# Minibinder variants against a fungal translation initiation inhibitor

The target was a protein from Dikarya annotated as a translation initiation inhibitor.

Target sequence: MSRQLISSEKFPTNPHNSPATKVPGLVFCAGQTATGEIKQATRKVLQNLKEVLELSGSSLEQVVKYNVYLADMKDFAAMNEVYIDFLPQPMPSRSCLQALPPGDGTVIEIECIAQV

Starting binder sequence: GPENLTEEEKEEIYSALDAEMQAKKAQLNEAYIELAEAGEATPESVQFFLFIQEGIKALFAERAAEYGVDVYEESDYTEEELAEARQAAEEAFS

A model of the two together, with the target as the first chain:
Amino acid sequence: MSRQLISSEKFPTNPHNSPATKVPGLVFCAGQTATGEIKQATRKVLQNLKEVLELSGSSLEQVVKYNVYLADMKDFAAMNEVYIDFLPQPMPSRSCLQALPPGDGTVIEIECIAQV
Amino acid sequence: GPENLTEEEKEEIYSALDAEMQAKKAQLNEAYIELAEAGEATPESVQFFLFIQEGIKALFAERAAEYGVDVYEESDYTEEELAEARQAAEEAFS
């Protein structure tokens, strides 16, 4: 069965990726990014992922892996506070790295893989 | 040496390593997507896919450390498991 590319007016495709790719059993959500203060940025990214997951026929409860990327690891505790408050239990597997491309002030990126 | 890098040089190294990590993750995702499209995905293949993904991130962290660039990595895997994942990822992309 062919993959389905997921997009909407709010989450458009671009030349190098789609907001999500859906296959039998899984959806791969592309990284969502934000600038600004880390707590507000984390909440924005998680809200965006929630919306893309729902557009894909999935949900935050169905995520099996989060990959979190921070521009500066000093933000880990503050990011974690919002992450824990926002997301449903039980928590899926997660990795967090300090690894973002330089540029436009992005402080956080989160991507995920979920069941469908 | 790595201990003499400026902040700008460290940022350039992060950027190059991050781009390599993201390219490898995209290749891995595509390989899994093709397997799923063929109806050949199994629970074991999902576990292997996730293990290789951890290995790709562990390679990024290891290579950054070789340049004295501190990369914090939080993971559900032990250090021994991450070393195994790193080797498996290198083999998958060799």
């Amino acid at each position: 069965m062919s993959r389905q590319l997921i997009s909407s007016e709010k989450f458009p495709t671009n030349p190098h990726n789609s907001p999500a790719t859906k296959v039998p059993g899984l959806v791969f959500c592309a990284g969502q990014t934000a600038t600004g203060e880390i707590k507000q940025a984390t909440r924005k990214v998680l809200q965006n992922l929630k919306e893309v997951l729902e557009l894909s026929g999935s949900s935050l409860e169905q995520v099996v892996k989060y990959n979190v990327y921070l521009a500066d690891m000093k933000d880990f505790a503050a990011m974690n506070e919002v992450y824990i408050d926002f997301l449903p239990q039980p928590m899926p597997s997660r990795s967090c790295l300090q690894a973002l491309p330089p540029g436009d002030g992005t402080v956080i990126e989160i991507e995920c893989i979920a069941q469908v | 040496g790595p201990e003499n890098l400026t902040e700008e040089e460290k940022e350039e190294i992060y950027s190059a390593l991050d781009a390599e990590m993201q390219a490898k993750k995209a290749q891995l995702n595509e390989a899994y997507i093709e397997l799923a499209e063929a109806g050949e995905a199994t629970p074991e293949s999902v576990q292997f896919f996730l293990f290789i993904q951890e290995g790709i991130k562990a390679l990024f962290a290891e290579r950054a450390a070789e340049y004295g660039v501190d990369v914090y990595e939080e993971s559900d895997y032990t250090e021994e498991e991450l070393a195994e994942a790193r080797q498996a990822a290198e083999e998958a992309f060799s």

The site lay mostly on the target's strands. It comprised a hydrophobic patch (V23, L26, F28, I113) near R3, a polar region (K65, N67, Y69, S95), and a stretch running from R94 through L97 into a loop. The 94-residue binder met it with two helices, a short strand and the adjoining loops.

All structures and effects on binding described here were computed by a predictive model, and none was measured. Each design was made from, and compared with, the best one so far, called the reference. Below, residues belong to the binder unless marked as the target's.

## F49W

With F49W in helix 2, predicted affinity was lower, and the starting design remained the reference. F49 had rested against target F28 and I113, whereas the variant could not be placed reliably. The larger indole may have been a poor fit for that patch.

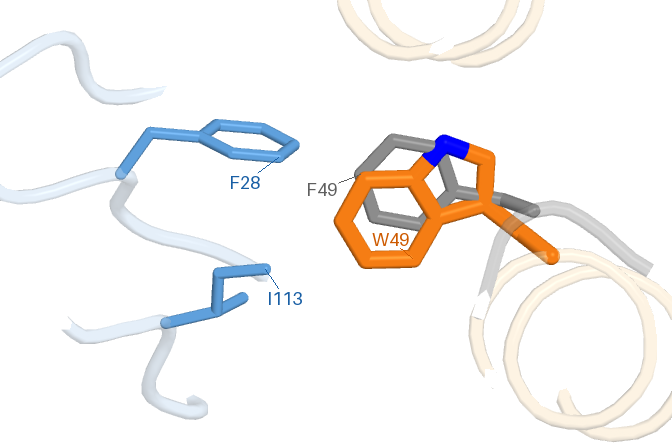
F49W beside target F28 and I113, with the old side chain in gray, the new one in orange and target residues in blue. Only one of the repeated predictions is pictured each time, with dashes for its possible hydrogen bonds; the discussion ignores those that don't recur across predictions.

## E37F

The helix 1 mutation E37F was expected to give a weaker binder and was dropped. E37 had lain along the target's N-terminus, hydrogen bonding to the backbone of target M1 and R3 and forming a salt bridge with R3. No dependable pose emerged, but a phenyl ring cannot supply the carboxylate's polar interactions, which probably mattered.

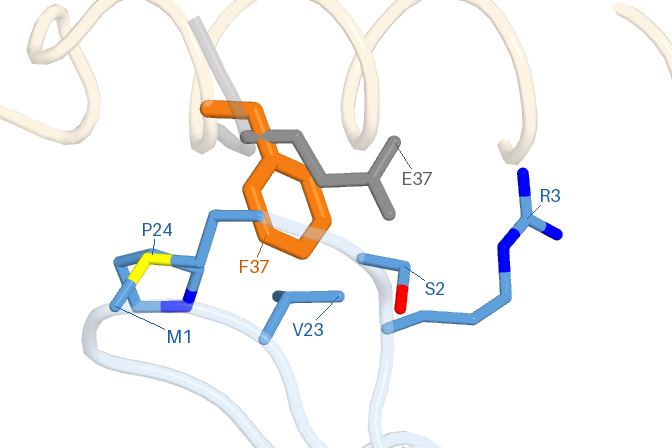
E37F with target M1, S2, R3, V23 and P24.

## E54Y

Predicted affinity was far lower for E54Y in helix 2, so E54 stayed. The glutamate had formed a salt bridge with target K65 and a hydrogen bond with target S95. The variant's placement was uncertain, although lost charge and added bulk in this polar region offered a plausible explanation.

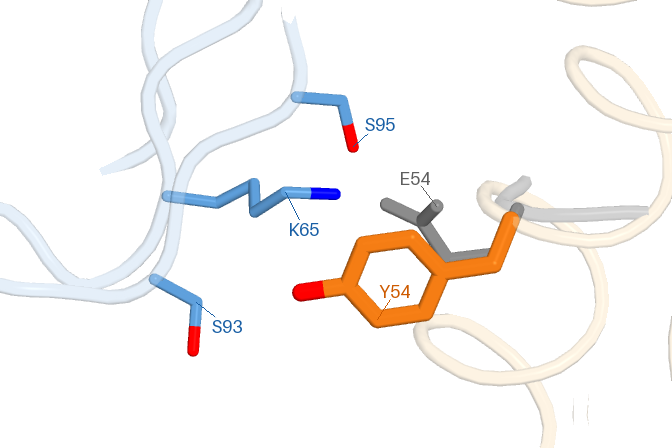
E54Y laid onto the earlier design's pose, near target K65, S93 and S95.

## A36I and S75T

The design combining A36I in helix 1 with S75T in the strand was expected to be a much stronger binder, and it became the reference. A36 had touched only target V23, while the branched isoleucine also reached target P24 and F28. T75, like the serine before it, merely grazed target R94 and S95.

Elsewhere, Y14 gained a hydrogen bond to the backbone of target L100, and L50 settled against target K65. Y32 eased away from target L26, I33 left target R3, and E37 lost its backbone bond to target M1. Fuller coverage of the hydrophobic patch was a reasonable explanation, but neither mutation was tested alone.

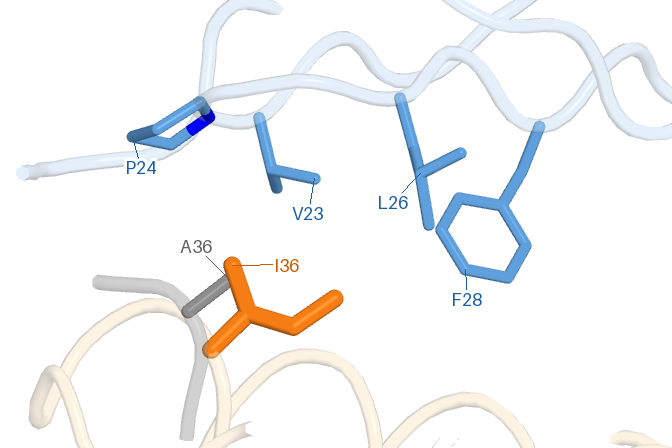
A36I among target V23, P24, L26 and F28.

## Y32I and I33E

Together, Y32I and I33E in helix 1 gave far lower predicted affinity, and neither was kept. Y32 had only brushed target L26 and F28, while I33 had packed against that phenylalanine. The new complex could not be modelled with confidence. A carboxylate beside a hydrophobic patch may have been costly, though its effect could not be separated from the loss of the tyrosine.

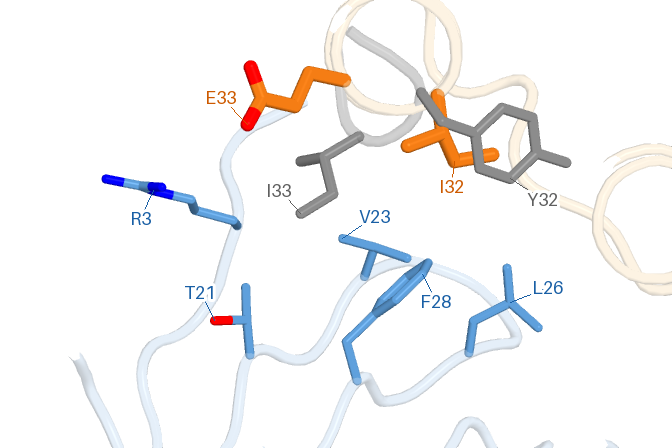
Y32I and I33E with target R3, T21, V23, L26 and F28.

## E11I and E54P

E11I in helix 1 with E54P in helix 2 was expected to make a much weaker binder, leaving the reference unchanged. E11 had had only marginal contact with target P102, whereas E54 had bonded to target K65 and S95. No reliable pose was obtained. Proline removed the charge, as tyrosine had, and may also have distorted the helix; a contribution from E11I remained possible.

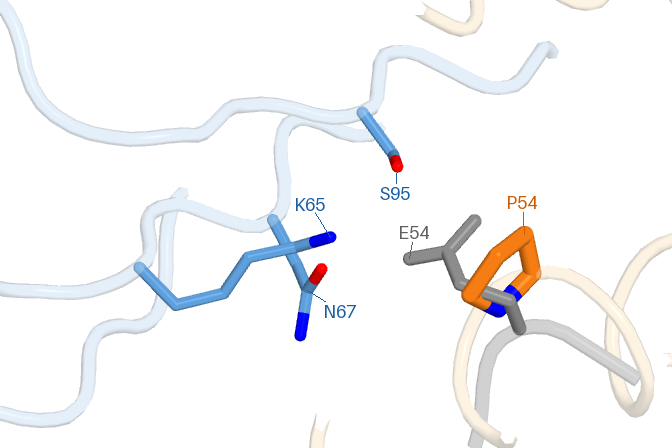
E54P laid onto the earlier design's pose, near target K65, N67 and S95.

## V46F

Predicted affinity was higher with V46F in helix 2, and the mutation was carried forward. Valine had made no consistent contact with the target. Phenylalanine reached target L26, V64 and I113, suggesting that its ring covered nonpolar surface beyond the range of the shorter side chain.

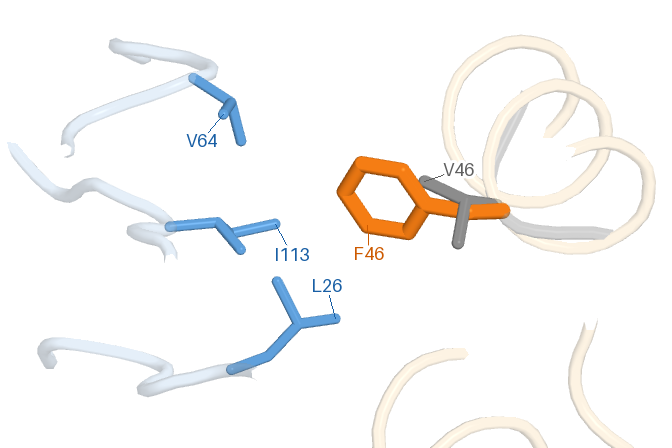
V46F beside target L26, V64 and I113.

## Y32L and E74Q

Y32L in helix 1 and E74Q in the strand left predicted affinity about the same and were not adopted. L32 packed against target F28, which tyrosine had only skimmed. Q74 preserved the contact with target F76 and the backbone pairing with target C96, while a hydrogen bond replaced the salt bridge to target R94.

E11 also moved against target P102, and I36 lost contact with target F28. The charge at position 74 appeared dispensable, unless the two mutations offset each other.

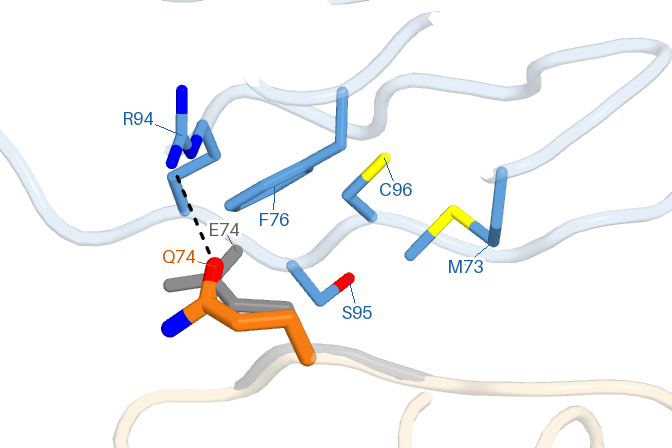
E74Q with target M73, F76, R94, S95 and C96.

## F46Y

A much weaker binder was expected from F46Y in helix 2, so phenylalanine was retained. F46 had sat against target L26, V64 and I113, and the tyrosine variant had no trustworthy pose. The only addition was a hydroxyl, which would probably have had to shed water among side chains unable to hydrogen bond with it.

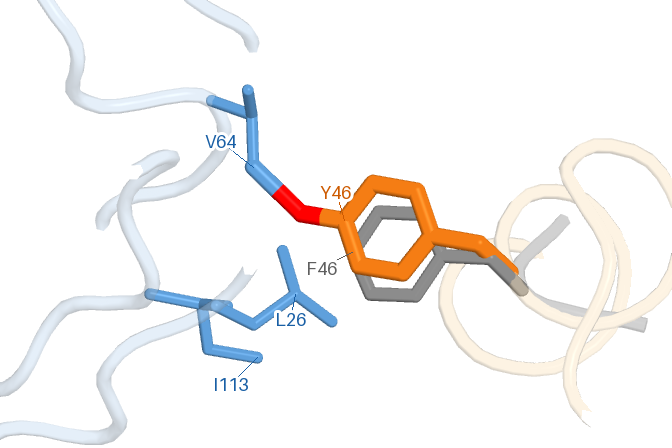
F46Y beside target L26, V64 and I113.

## E37K and F60Y

When E37K in helix 1 was paired with F60Y in helix 2, predicted affinity was far lower, and both were discarded. E37 had engaged the side chain and backbone of target R3, and F60 had covered target L97 and A99. The variant's binding mode was unresolved. Either change could have hurt, since lysine would face another positive charge and tyrosine would bring a hydroxyl to a nonpolar contact.

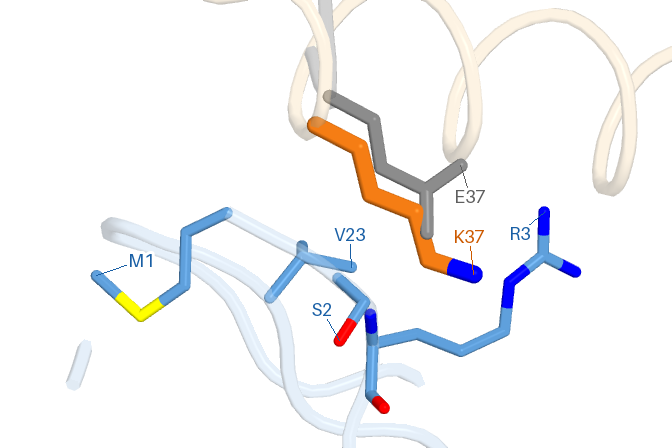
E37K laid onto the earlier design's pose, near target M1, S2, R3 and V23.

## D18N

The design with D18N in helix 1 was expected to be a stronger binder and became the reference. Aspartate had scarcely touched target A99, L100 and P101, whereas asparagine hydrogen bonded to the backbone of target A99. An amide can donate a hydrogen bond and is easier to bury than a carboxylate, which may explain the gain even though K57 lost its bond to target S95.

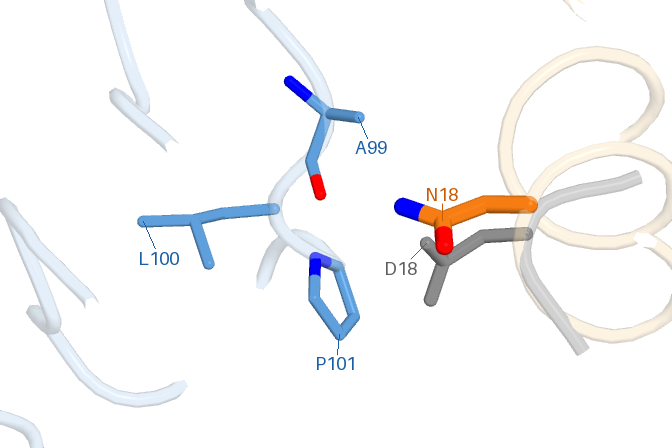
D18N alongside target A99, L100 and P101.

## F49A and F60L

F49A and F60L, both in helix 2, gave much lower predicted affinity and were not kept. F49 had packed against target F28 and I113, and F60 against target L97 and A99. Neither smaller replacement held a steady contact.

Y14, N18 and M21 gained packing on target Q98, A99 and Y69, respectively. However, hydrogen bonds from Y14 to target L100 and from T75 to target S95 disappeared, as did the contact of I36 with target F28. Lost aromatic packing was the likely cause, with each ring's share unknown.

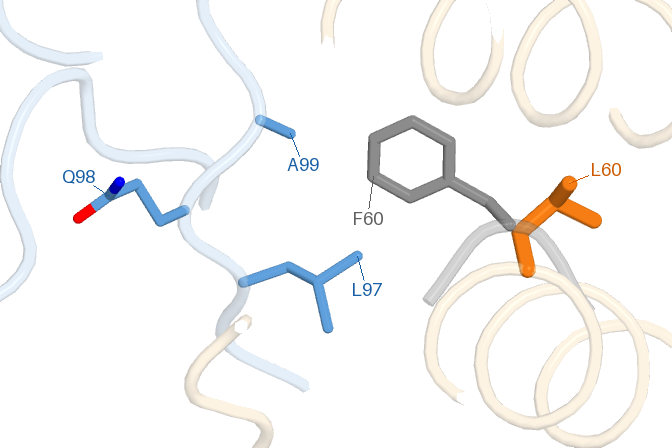
F60L with target L97, Q98 and A99.

## K57F and D76E

Predicted affinity was essentially unchanged by K57F in helix 2 and D76E in the loop after the strand, so the reference stood. K57 had hydrogen bonded to target N67 and touched target L97, but lay near the like charge of target K65. F57 instead packed across target N67, Y69, S95 and L97. E76 kept the hydrogen bond to target S93 and added packing there, but lost the bond to the backbone of target R94.

Q53 gained a hydrogen bond to target K65, and V71 shifted from target L97 to pair with target Q98. M21 lost contact with target L97, as did Y72 with target M73. These gains and losses may have cancelled.

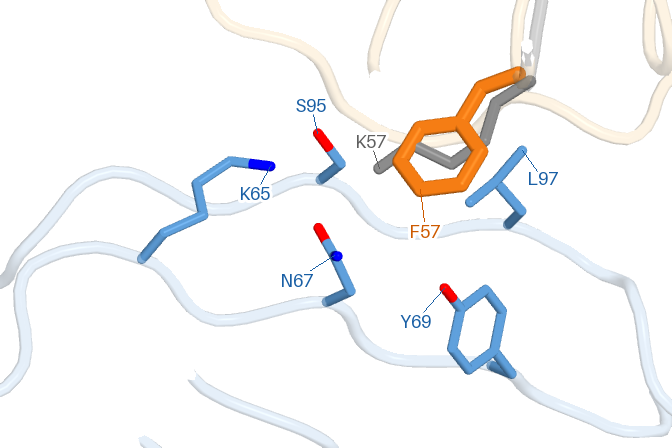
K57F among target K65, N67, Y69, S95 and L97.

## S15A

S15A in helix 1 was expected to bind about as well as the reference and was left out. Alanine rested on target P102, which serine had hardly reached. This small peripheral contact apparently added little.

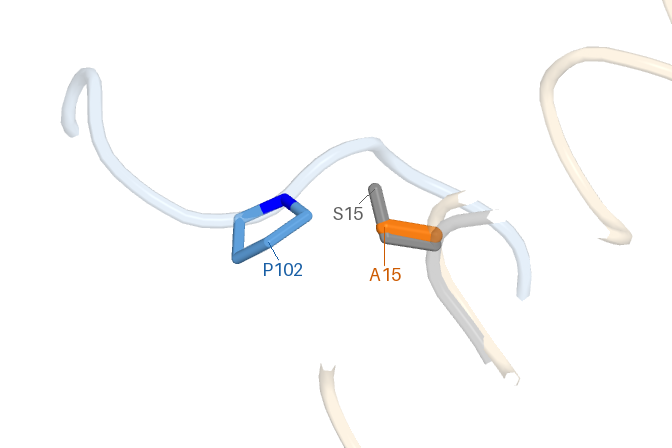
S15A next to target P102.

## Y72I

In the loop before the strand, Y72I made no appreciable difference to predicted affinity and was not carried forward. Both residues packed against target M73 and paired with target Q98 through the backbone, suggesting that the aromatic ring was unnecessary.

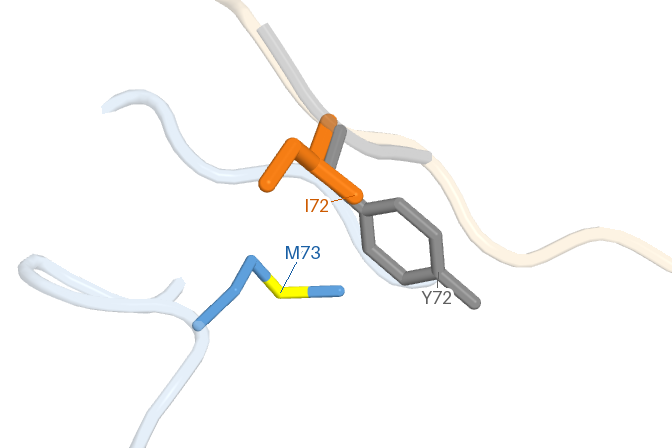
Y72I next to target M73.

## Y32R and I33M

For Y32R with I33M in helix 1, predicted affinity was far lower, and the reference was retained. Y32 had lightly touched target L26 and F28, while I33 had nestled against target R3, T21 and F28. The variant could not be positioned with confidence. Arginine may have been unwelcome by the hydrophobic patch, or flexible methionine may have fitted less snugly than isoleucine.

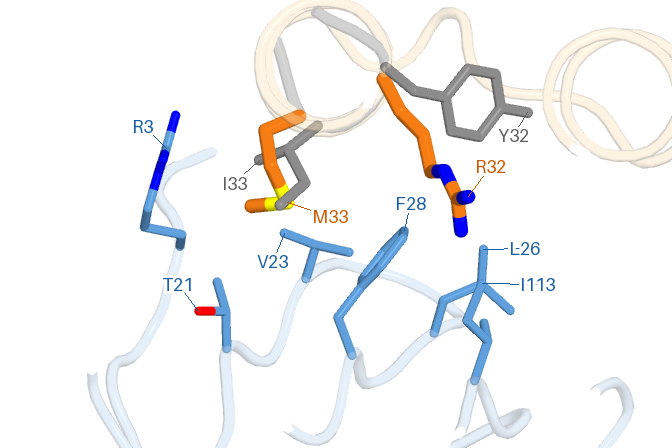
Y32R and I33M laid onto the earlier design's pose, near target R3, T21, V23, L26, F28 and I113.

## M21Y and K57L

The design carrying M21Y in helix 1 and K57L in helix 2 was expected to be a weaker binder and was set aside. M21 had touched target L97, whereas Y21 packed against and hydrogen bonded to target Y69. L57 still touched target L97 but could not bond to target N67.

V71 moved from target L97 to Q98, and hydrogen bonds from Y72 to target Q98 and from T75 to target S95 were lost. Leucine may have given up the lysine's bond without the broad packing of phenylalanine, or the bulkier Y21 may have disturbed its surroundings.

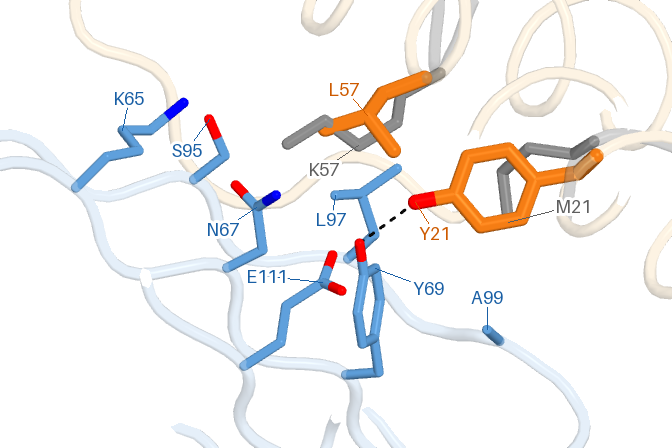
M21Y and K57L with target K65, N67, Y69, S95, L97, A99 and E111.

## Y72P and E73Y

Y72P in the loop and E73Y in the strand gave higher predicted affinity, and both were kept. P72 preserved the contact with target M73 and the backbone bond to target Q98, and added packing on the latter. Y73 lay against target L97, as glutamate had.

N29 gained contact with target F28, while K57 packed against target N67 and recovered its bond to target S95. Y14 lost a bond to the backbone of target A99, M21 left target L97, and I36 left target F28. Proline may have steadied the entry to the strand, and tyrosine may have suited the leucine better, but their effects were not separated.

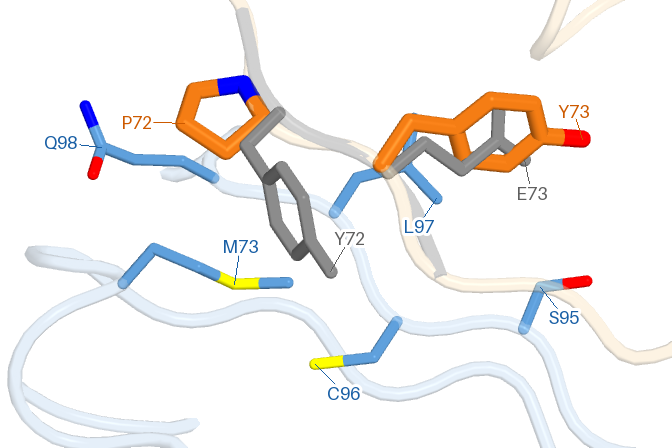
Y72P and E73Y with target M73, S95, C96, L97 and Q98.

## A36I, S75T, V46F, D18N, Y72P and E73Y combined

The design with these six mutations ranked highest in the series. It was expected to be a much stronger binder than the start, and its interface was predicted with confidence.

Final binder sequence: GPENLTEEEKEEIYSALNAEMQAKKAQLNEAYIELIEAGEATPESFQFFLFIQEGIKALFAERAAEYGVDVPYETDYTEEELAEARQAAEEAFS

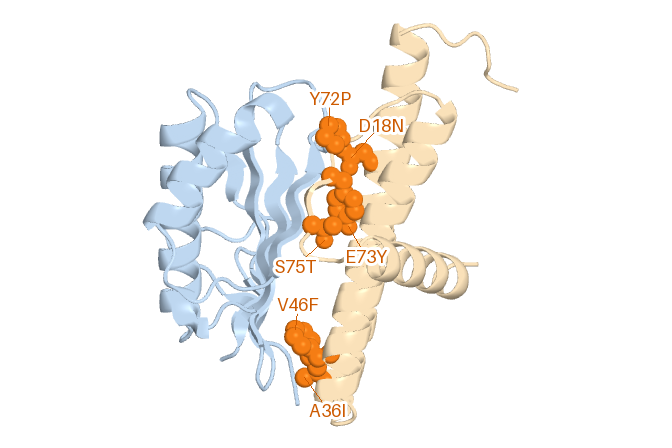
The whole final complex, with the target in pale blue, the binder in pale orange and side chains that differ from the start as orange spheres.

## What the predictions favored

On the target's hydrophobic surfaces, the predictions favored well-fitted nonpolar side chains: F46 on target L26, V64 and I113, F49 on target F28 and I113, and F60 on target L97 and A99. I33 and I36 extended that cover over target F28, V23 and P24. Single mutations supported the choices at 46 and 49, while evidence for the others came from pairs.

The preferred polar partners were glutamates at 37 and 54, facing target R3 and K65, and a neutral amide at 18 for the backbone of target A99. K25, E30 and Q53 also made polar contacts but were never varied. Positions 72 and 74 paired with the backbone of target Q98 and C96 and tolerated side-chain changes, with P72 beside Y73 faring best.

The predictions disfavored replacing the acids at 37 or 54, adding a hydroxyl at 46, enlarging F49, or shrinking F49 and F60 together. Both designs that replaced I33 while placing a charge at 32 or 33 also had far lower predicted affinity.